# A nanobody against a plasmid stabilization protein

A helical phenylalanine sits among the hydrophobic side chains of this site, with arginines and glutamates close by. The target is a plasmid stabilization system protein from Sphingobacteriaceae.

Target sequence: MSHPISVSKTALETFETIRNQIRERLGKKAVEDFERNTIKILTLIQQSPYMYKETELNPNIRKGLIKKVSSVFYEIKSDRIEVLFFWDNRQEPML

Starting nanobody: DVQLVESGGGLVQPGGSLRLSCAASESIFSGNAMAWYRQGPGEQRELVAVITSKGGTIYADSVKGRFTISRDNAKNMVYLLMSNLRPEDTAVYYCNRFFSYPWGQGTQVTVSS

Predicted structure:
């Protein structure tokens, strides 16, 4: 009983920002790896939405890890899994 | 400057099939993961299927086994073959590079008897 993954505008914008930074710093191959790893994490979240722990500041928001590069923040809703935003792990945690 | 064009939508009966097409510029398509999304009336945009540059595929569970994403790297085309369509599949379907913005006009799929 899986829920569809919906994407917020903030999730699209934060992903694009991180992807551009990866391209500038590490090149196209690193971008391809980042995209592939993100797809894997979203697939895992869809299959096992509760596998990642709730964040301390907001118990409705969970944080998935995309290798050493980024985190994805998502919420489990009654009818869907909503991807909220991505975070660059070089910066201090927001949640 | 037109970068993406989705086509192939239409009105079909439940159980029917459609094949959506996406023509993309080389800058959007080449070497990049491509995705189909959809948005129903009053709904959030939903990730439907992804195809990596090397041909790996991932599907939303709601469409797994019914939809097939494919790509033609020589023509910079992405396709979504939709089979056994249900009223719940009614939406505007959008194609783009995985997690890229902005999106085009999309192509309407309506599943109704």
């Amino acid at each position: 009983m899986s829920h569809p993954i919906s994407v917020s505008k903030t999730a699209l914008e934060t992903f694009e920002t991180i992807r551009n930074q990866i391209r500038e710093r590490l090149g196209k191959k690193a971008v391809e790896d980042f995209e592939r790893n993100t797809i894997k994490i979203l697939t895992l979240i869809q299959q096992s939405p509760y596998m990642y722990k709730e964040t301390e500041l907001n118990p409705n928001i969970r944080k998935g890890l995309i290798k050493k590069v980024s985190s994805v923040f998502y919420e489990i809703k009654s009818d869907r899994i909503e991807v909220l935003f991505f975070w660059d792990n070089r910066q201090e945690p927001m949640l | 400057d037109v970068q993406l064009v989705e086509s192939g939508g239409g009105l079909v009966q439940p159980g029917g099939s459609l094949r959506l097409s996406c023509a993309a510029s080389e800058s959007i398509f080449s070497g990049n993961a491509m995705a189909w999304y959809r948005q129903g009336p009053g709904e959030q945009r939903e990730l439907v299927a992804v195809i990596t540059s090397k041909g790996g595929t991932i599907y939303a569970d709601s469409v797994k086994g019914r939809f097939t994403i494919s790509r033609d790297n020589a023509k910079n085309m992405v396709y979504l073959l939709m089979s056994n369509l249900r009223p719940e599949d009614t939406a505007v379907y959008y194609c783009n590079r995985f997690f890229s913005y902005p999106w085009g006009q999309g192509t309407q799929v309506t599943v109704s008897s």

Numbering runs sequentially along each chain, with no antibody scheme applied. All structures and binding effects here are model predictions, and experiments might show otherwise.

Initially, the nanobody's framework residues R45 and L47 pair backbone to backbone with target strand residues V7 and I5. In CDR3, F98 and F99 both touch the target's F15. Each candidate is compared with the parent, the best design so far.

## 1. G31I and F99T

With G31I in CDR1 and F99T in CDR3, predicted affinity decreases sharply. No reliable pose emerges. In the parent, G31 only grazes the target, while F99 nestles among target V7, L12, F15, L42 and F86. Small, polar threonine probably fills that pocket badly, though the swaps cannot be separated.

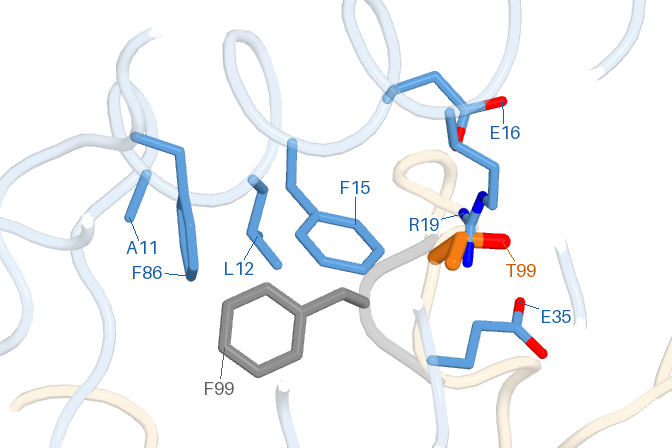
F99T on the parent's pose near target L12, F15 and F86, with the old side chain gray, the new one orange and target residues blue. Only one of the repeated predictions is pictured each time, with dashes for its possible hydrogen bonds; the text goes by what most predictions agree on, which may be fewer bonds.

## 2. F99I

F99I alone gives a poorer predicted binder. Isoleucine keeps target L12, F15 and F86 and the backbone hydrogen bond to R19, but no longer reaches V7 or L42. Hydrophobicity seems insufficient without the ring's reach.

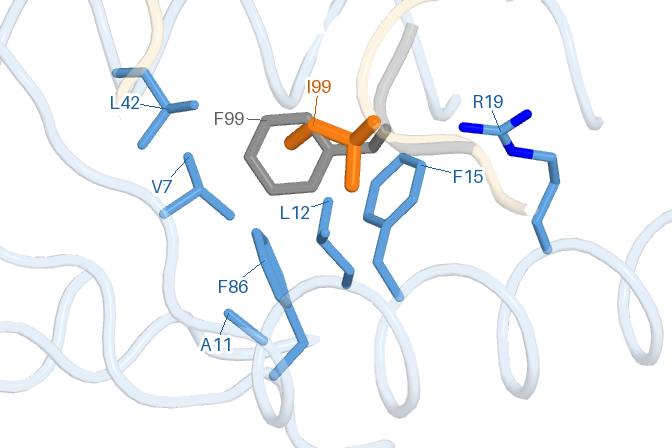
F99I among target V7, L12, F15, L42 and F86.

## 3. S30M

The CDR1 swap S30M leaves predicted affinity essentially unchanged. Serine's backbone hydrogen bond to target K28 gives way to a glancing contact, suggesting that the bond matters little. The parent stays.

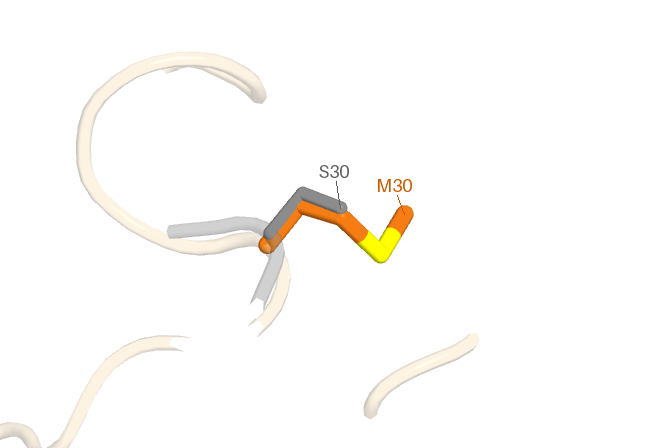
S30M, with no target residue close enough to draw.

## 4. Y101D

Y101D in CDR3 makes a much poorer predicted binder. The tyrosine rests against target K9, whereas the variant has no dependable pose. Aspartate could in principle pair with lysine, but apparently cannot replace the aromatic surface.

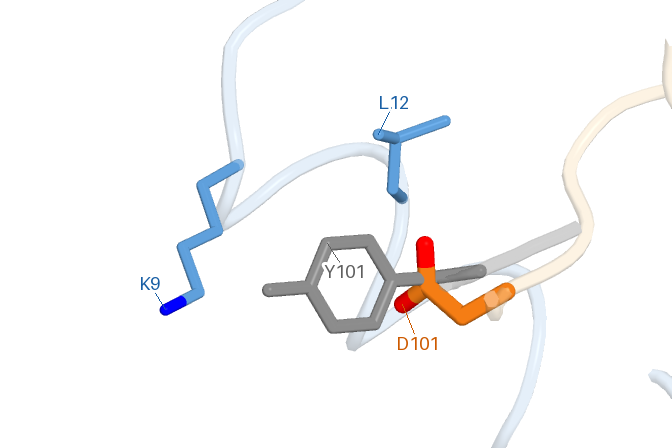
Y101D on the parent's pose, beside target K9 and L12.

## 5. N32Y

With N32Y in CDR1, predicted affinity increases. Asparagine hardly reaches target E35, while tyrosine lies against R19 and V31 and hydrogen-bonds to R23. The ring plausibly covers surface that the short amide leaves open. Binder R97 also switches its salt bridge from target E35 to E16. This candidate becomes the parent.

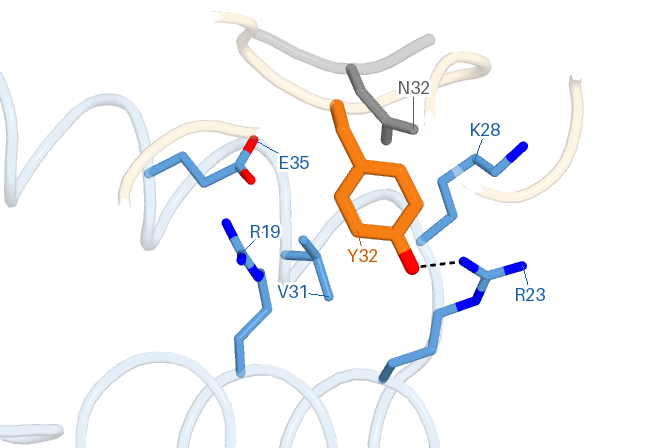
N32Y with target R19, R23, V31 and E35.

## 6. S30D and T52K

Pairing S30D with T52K in CDR2 yields a better predicted binder. D30 turns a faint contact with target K28 into a salt bridge. K52 leans on target I39, presumably through its hydrocarbon stem, where threonine scarcely touches. Either could account for the gain, and both carry forward.

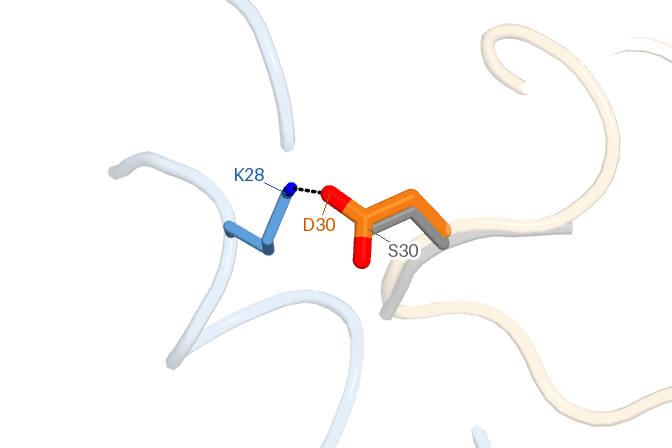
S30D beside target K28.

## 7. D30S and Y32N

Reverting two positions with D30S and Y32N causes a large decrease in predicted affinity. The salt bridge to target K28 disappears, and N32 keeps none of tyrosine's contacts with R19, R23 and V31. Binder R97 also ends up near the like-charged target R23. The result fits a useful ring at 32, without isolating it.

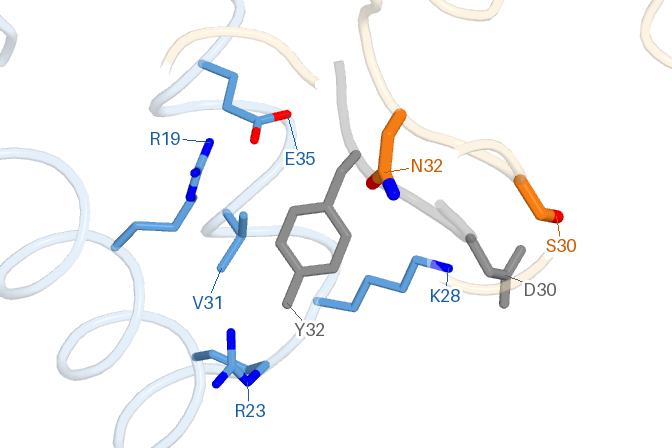
Y32N and D30S with target R19, R23, K28 and V31.

## 8. A33M and F99Y

Predicted affinity decreases steeply with A33M in CDR1 plus F99Y. The complex has no trustworthy pose. The parent's A33 sits against target E35 and bonds to it through the backbone, so methionine may crowd it. Tyrosine at 99 would bring a hydroxyl into the hydrophobic pocket. Either could be responsible.

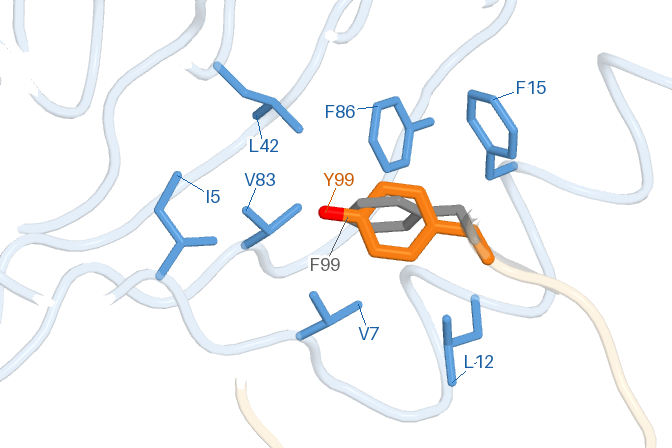
F99Y with target V7, L12, F15, L42 and F86.

## 9. D30S and F98G

D30S together with F98G produces a better predicted binder. S30 gives up the salt bridge to target K28. F98 touches target F15, T38, I39 and L42, whereas glycine only brushes I39.

These losses do not explain a gain, but the pose also shifts. Binder D1 now forms salt bridges with target R19 and R23, the G31 backbone bonds to R36, and Y32 moves over to target E32 and R36. Removing the bulky ring may allow this reseating, although neither swap is tested alone. Both enter the parent.

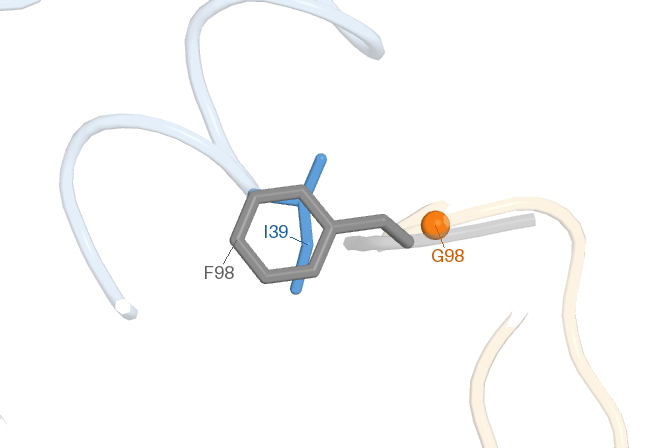
F98G near target I39, with the old binder laid onto the new pose.

## 10. Y32R

Y32R is a far poorer predicted binder. Tyrosine lies against target E32 and R36 and hydrogen-bonds to the former. Arginine gains a salt bridge to E35 but puts positive charge beside R36, and the bond from binder G31 to R36 is lost. Repulsion and lost packing probably outweigh the new pairing.

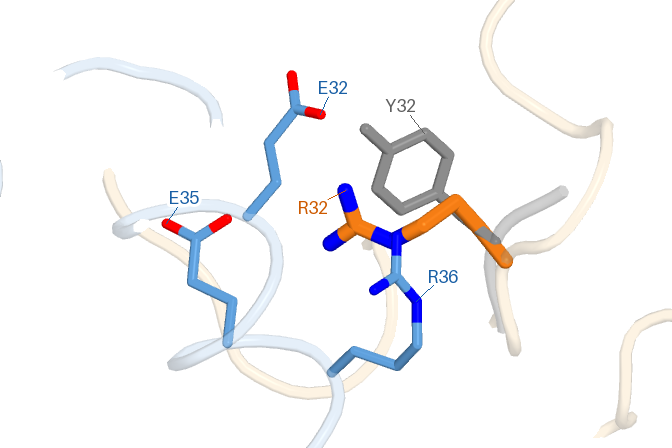
Y32R with target E32, E35 and R36.

## 11. G98F and F99Y

Under G98F and F99Y, predicted affinity decreases greatly. No convincing pose is found. G98 makes only light contact with target I39, and the shifted interface may lack room for a ring there. The hydroxyl added to pocket-filling F99 is an equally plausible cause.

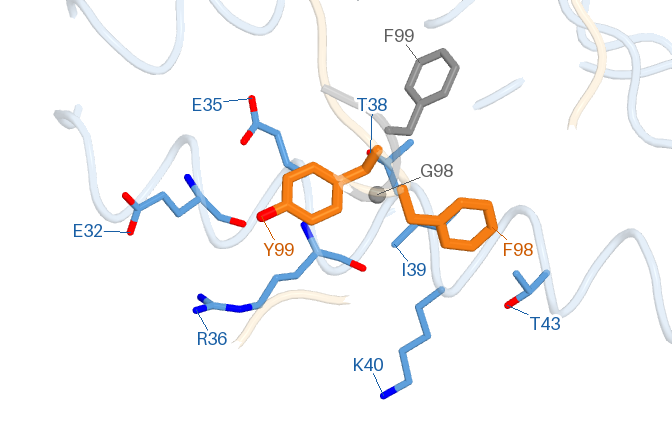
F99Y and G98F on the parent's pose, near target E35, T38 and I39.

## 12. I58Y

The CDR2 swap I58Y gives a poorer predicted binder. Isoleucine contacts target T43, while tyrosine meets Q46 instead, and neighboring binder Y59 loses its backbone hydrogen bond to Q46. The compact side chain seems to fit this helix better.

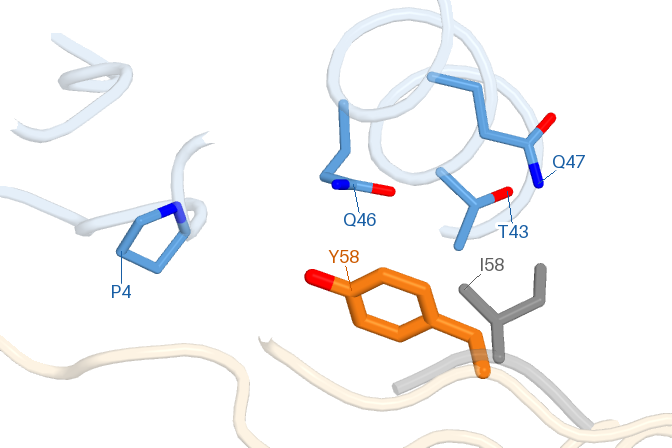
I58Y with target T43, Q46 and Q47.

## 13. F99Y and Y101R

Combining F99Y and Y101R brings a large decrease in predicted affinity. The pose becomes uncertain. In the parent, Y101 now lies against target E16 and R19, hydrogen-bonding to E16 and, through its backbone, to R19. Arginine might suit E16 yet repel R19, but its effect is entangled with the change to the pocket residue.

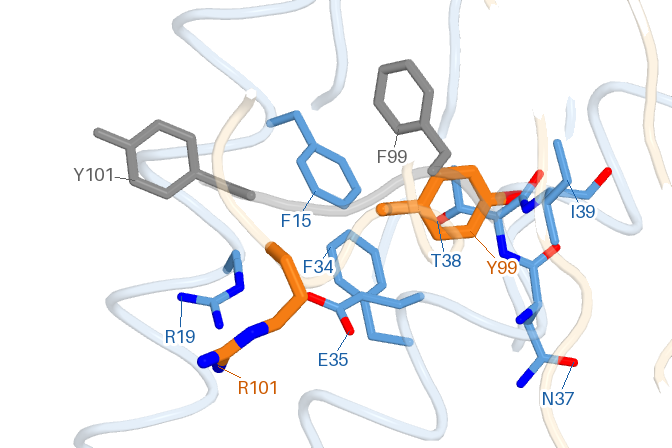
F99Y and Y101R on the parent's pose, near target F15, R19 and T38.

## 14. Y32F

Predicted affinity increases with Y32F. Phenylalanine stays against target E32 and R36 and gives up the hydrogen bond to E32. The ring therefore appears to be the useful part, though the contacts do not show why dropping the hydroxyl helps. F32 carries forward.

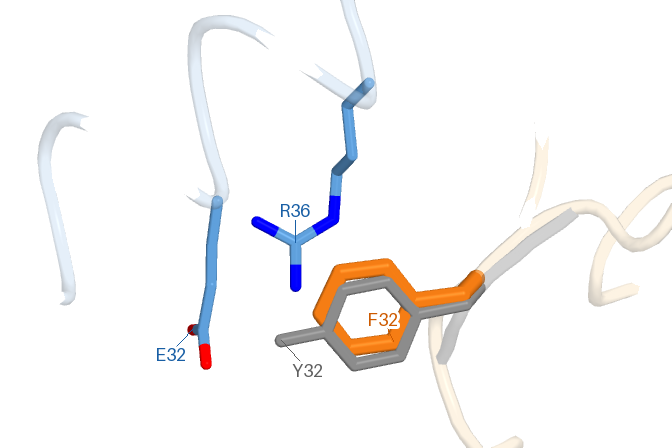
Y32F beside target E32 and R36.

## 15. F32K

F32K turns the parent into a much poorer predicted binder. Lysine only skims target E32 and loses the ring's contact with R36. Binder G31, D1 and Y59 lose their links to target R36, R23 and Q46, respectively. As with arginine, a flexible cation seems a poor substitute for a flat ring.

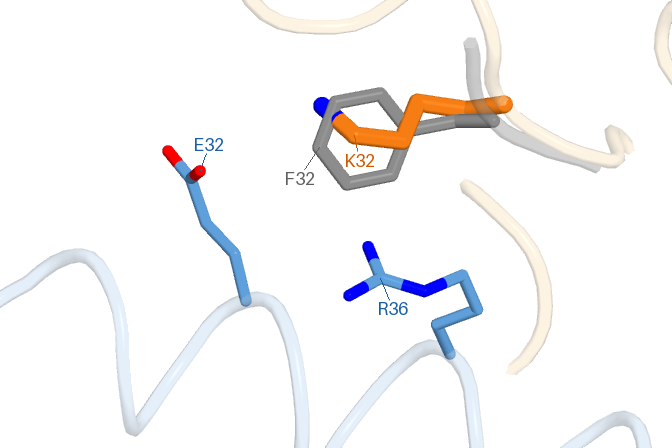
F32K beside target E32 and R36.

## 16. V50E and F99Y

V50E in CDR2 with F99Y sharply decreases predicted affinity. No pose is credible. The parent's V50 sits against target I39 and T43, where a carboxylate would probably be costly to bury. Every candidate containing F99Y has lost its pose, which casts suspicion on the hydroxyl, but each also carries another swap.

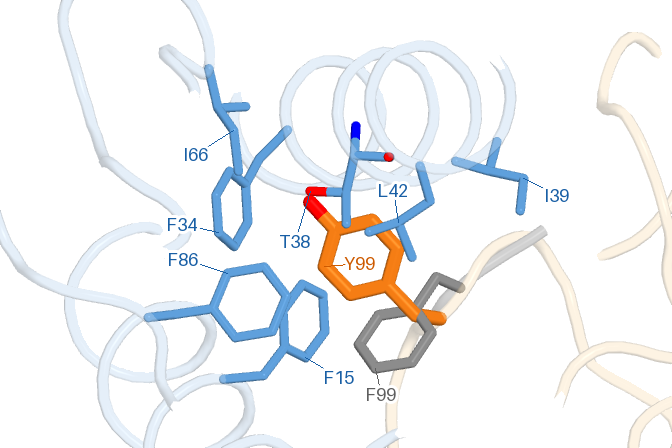
F99Y on the parent's pose, near target F15, T38, L42 and F86.

## 17. G98P and Y101R

With G98P and Y101R, the candidate is a far poorer predicted binder. It too lacks a reliable pose. Proline would restrict the backbone where G98 passes target I39, and arginine would remove the tyrosine that touches and bonds to E16. Their separate effects are unknown.

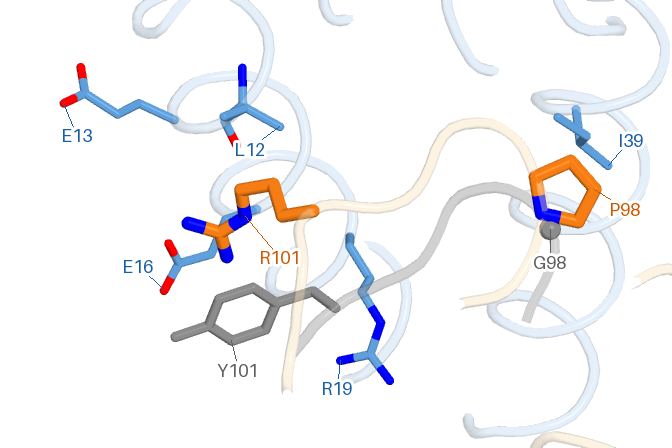
Y101R and G98P on the parent's pose, near target E16, R19 and I39.

## The best design

Candidate 14 is the best overall, differing from the start by N32F, T52K and F98G. It is a far better predicted binder, with a confidently modelled interface.

Final nanobody: DVQLVESGGGLVQPGGSLRLSCAASESIFSGFAMAWYRQGPGEQRELVAVIKSKGGTIYADSVKGRFTISRDNAKNMVYLLMSNLRPEDTAVYYCNRGFSYPWGQGTQVTVSS

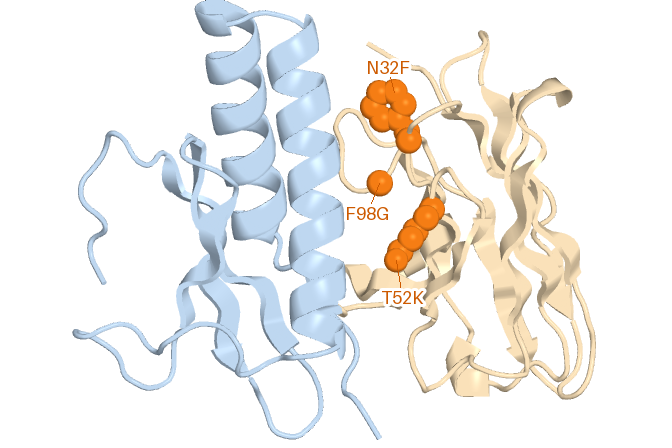
The final complex, with the target pale blue, the binder pale orange and side chains that differ from the start as orange spheres.

## What this target wants

The predictions favor phenylalanine at binder position 99, filling the pocket of target V7, L12, F15, T38, L42 and F86. They also favor an uncharged ring at 32, against target E32 and R36, with phenylalanine ahead of tyrosine. Tyrosine suits 101, beside target E16 and R19, and compact hydrophobic residues at 50 and 58 cover target I39 and T43. Glycine at 98 accompanies the preferred pose, though neither its contribution nor that of K52 is isolated.

Around this core, binder R45 and L47 pair with the target strand. Binder D1 forms salt bridges with target R19 and R23, and R97 with target E35.

The predictions argue against isoleucine at 99, positive charge at 32, tyrosine at 58 and aspartate at 101. Tyrosine or threonine at 99, arginine at 101, glutamate at 50 and proline at 98 are suspect only from paired swaps. An extra salt bridge or hydrogen bond does not reliably raise predicted affinity here, and a well-seated ring appears to count for more.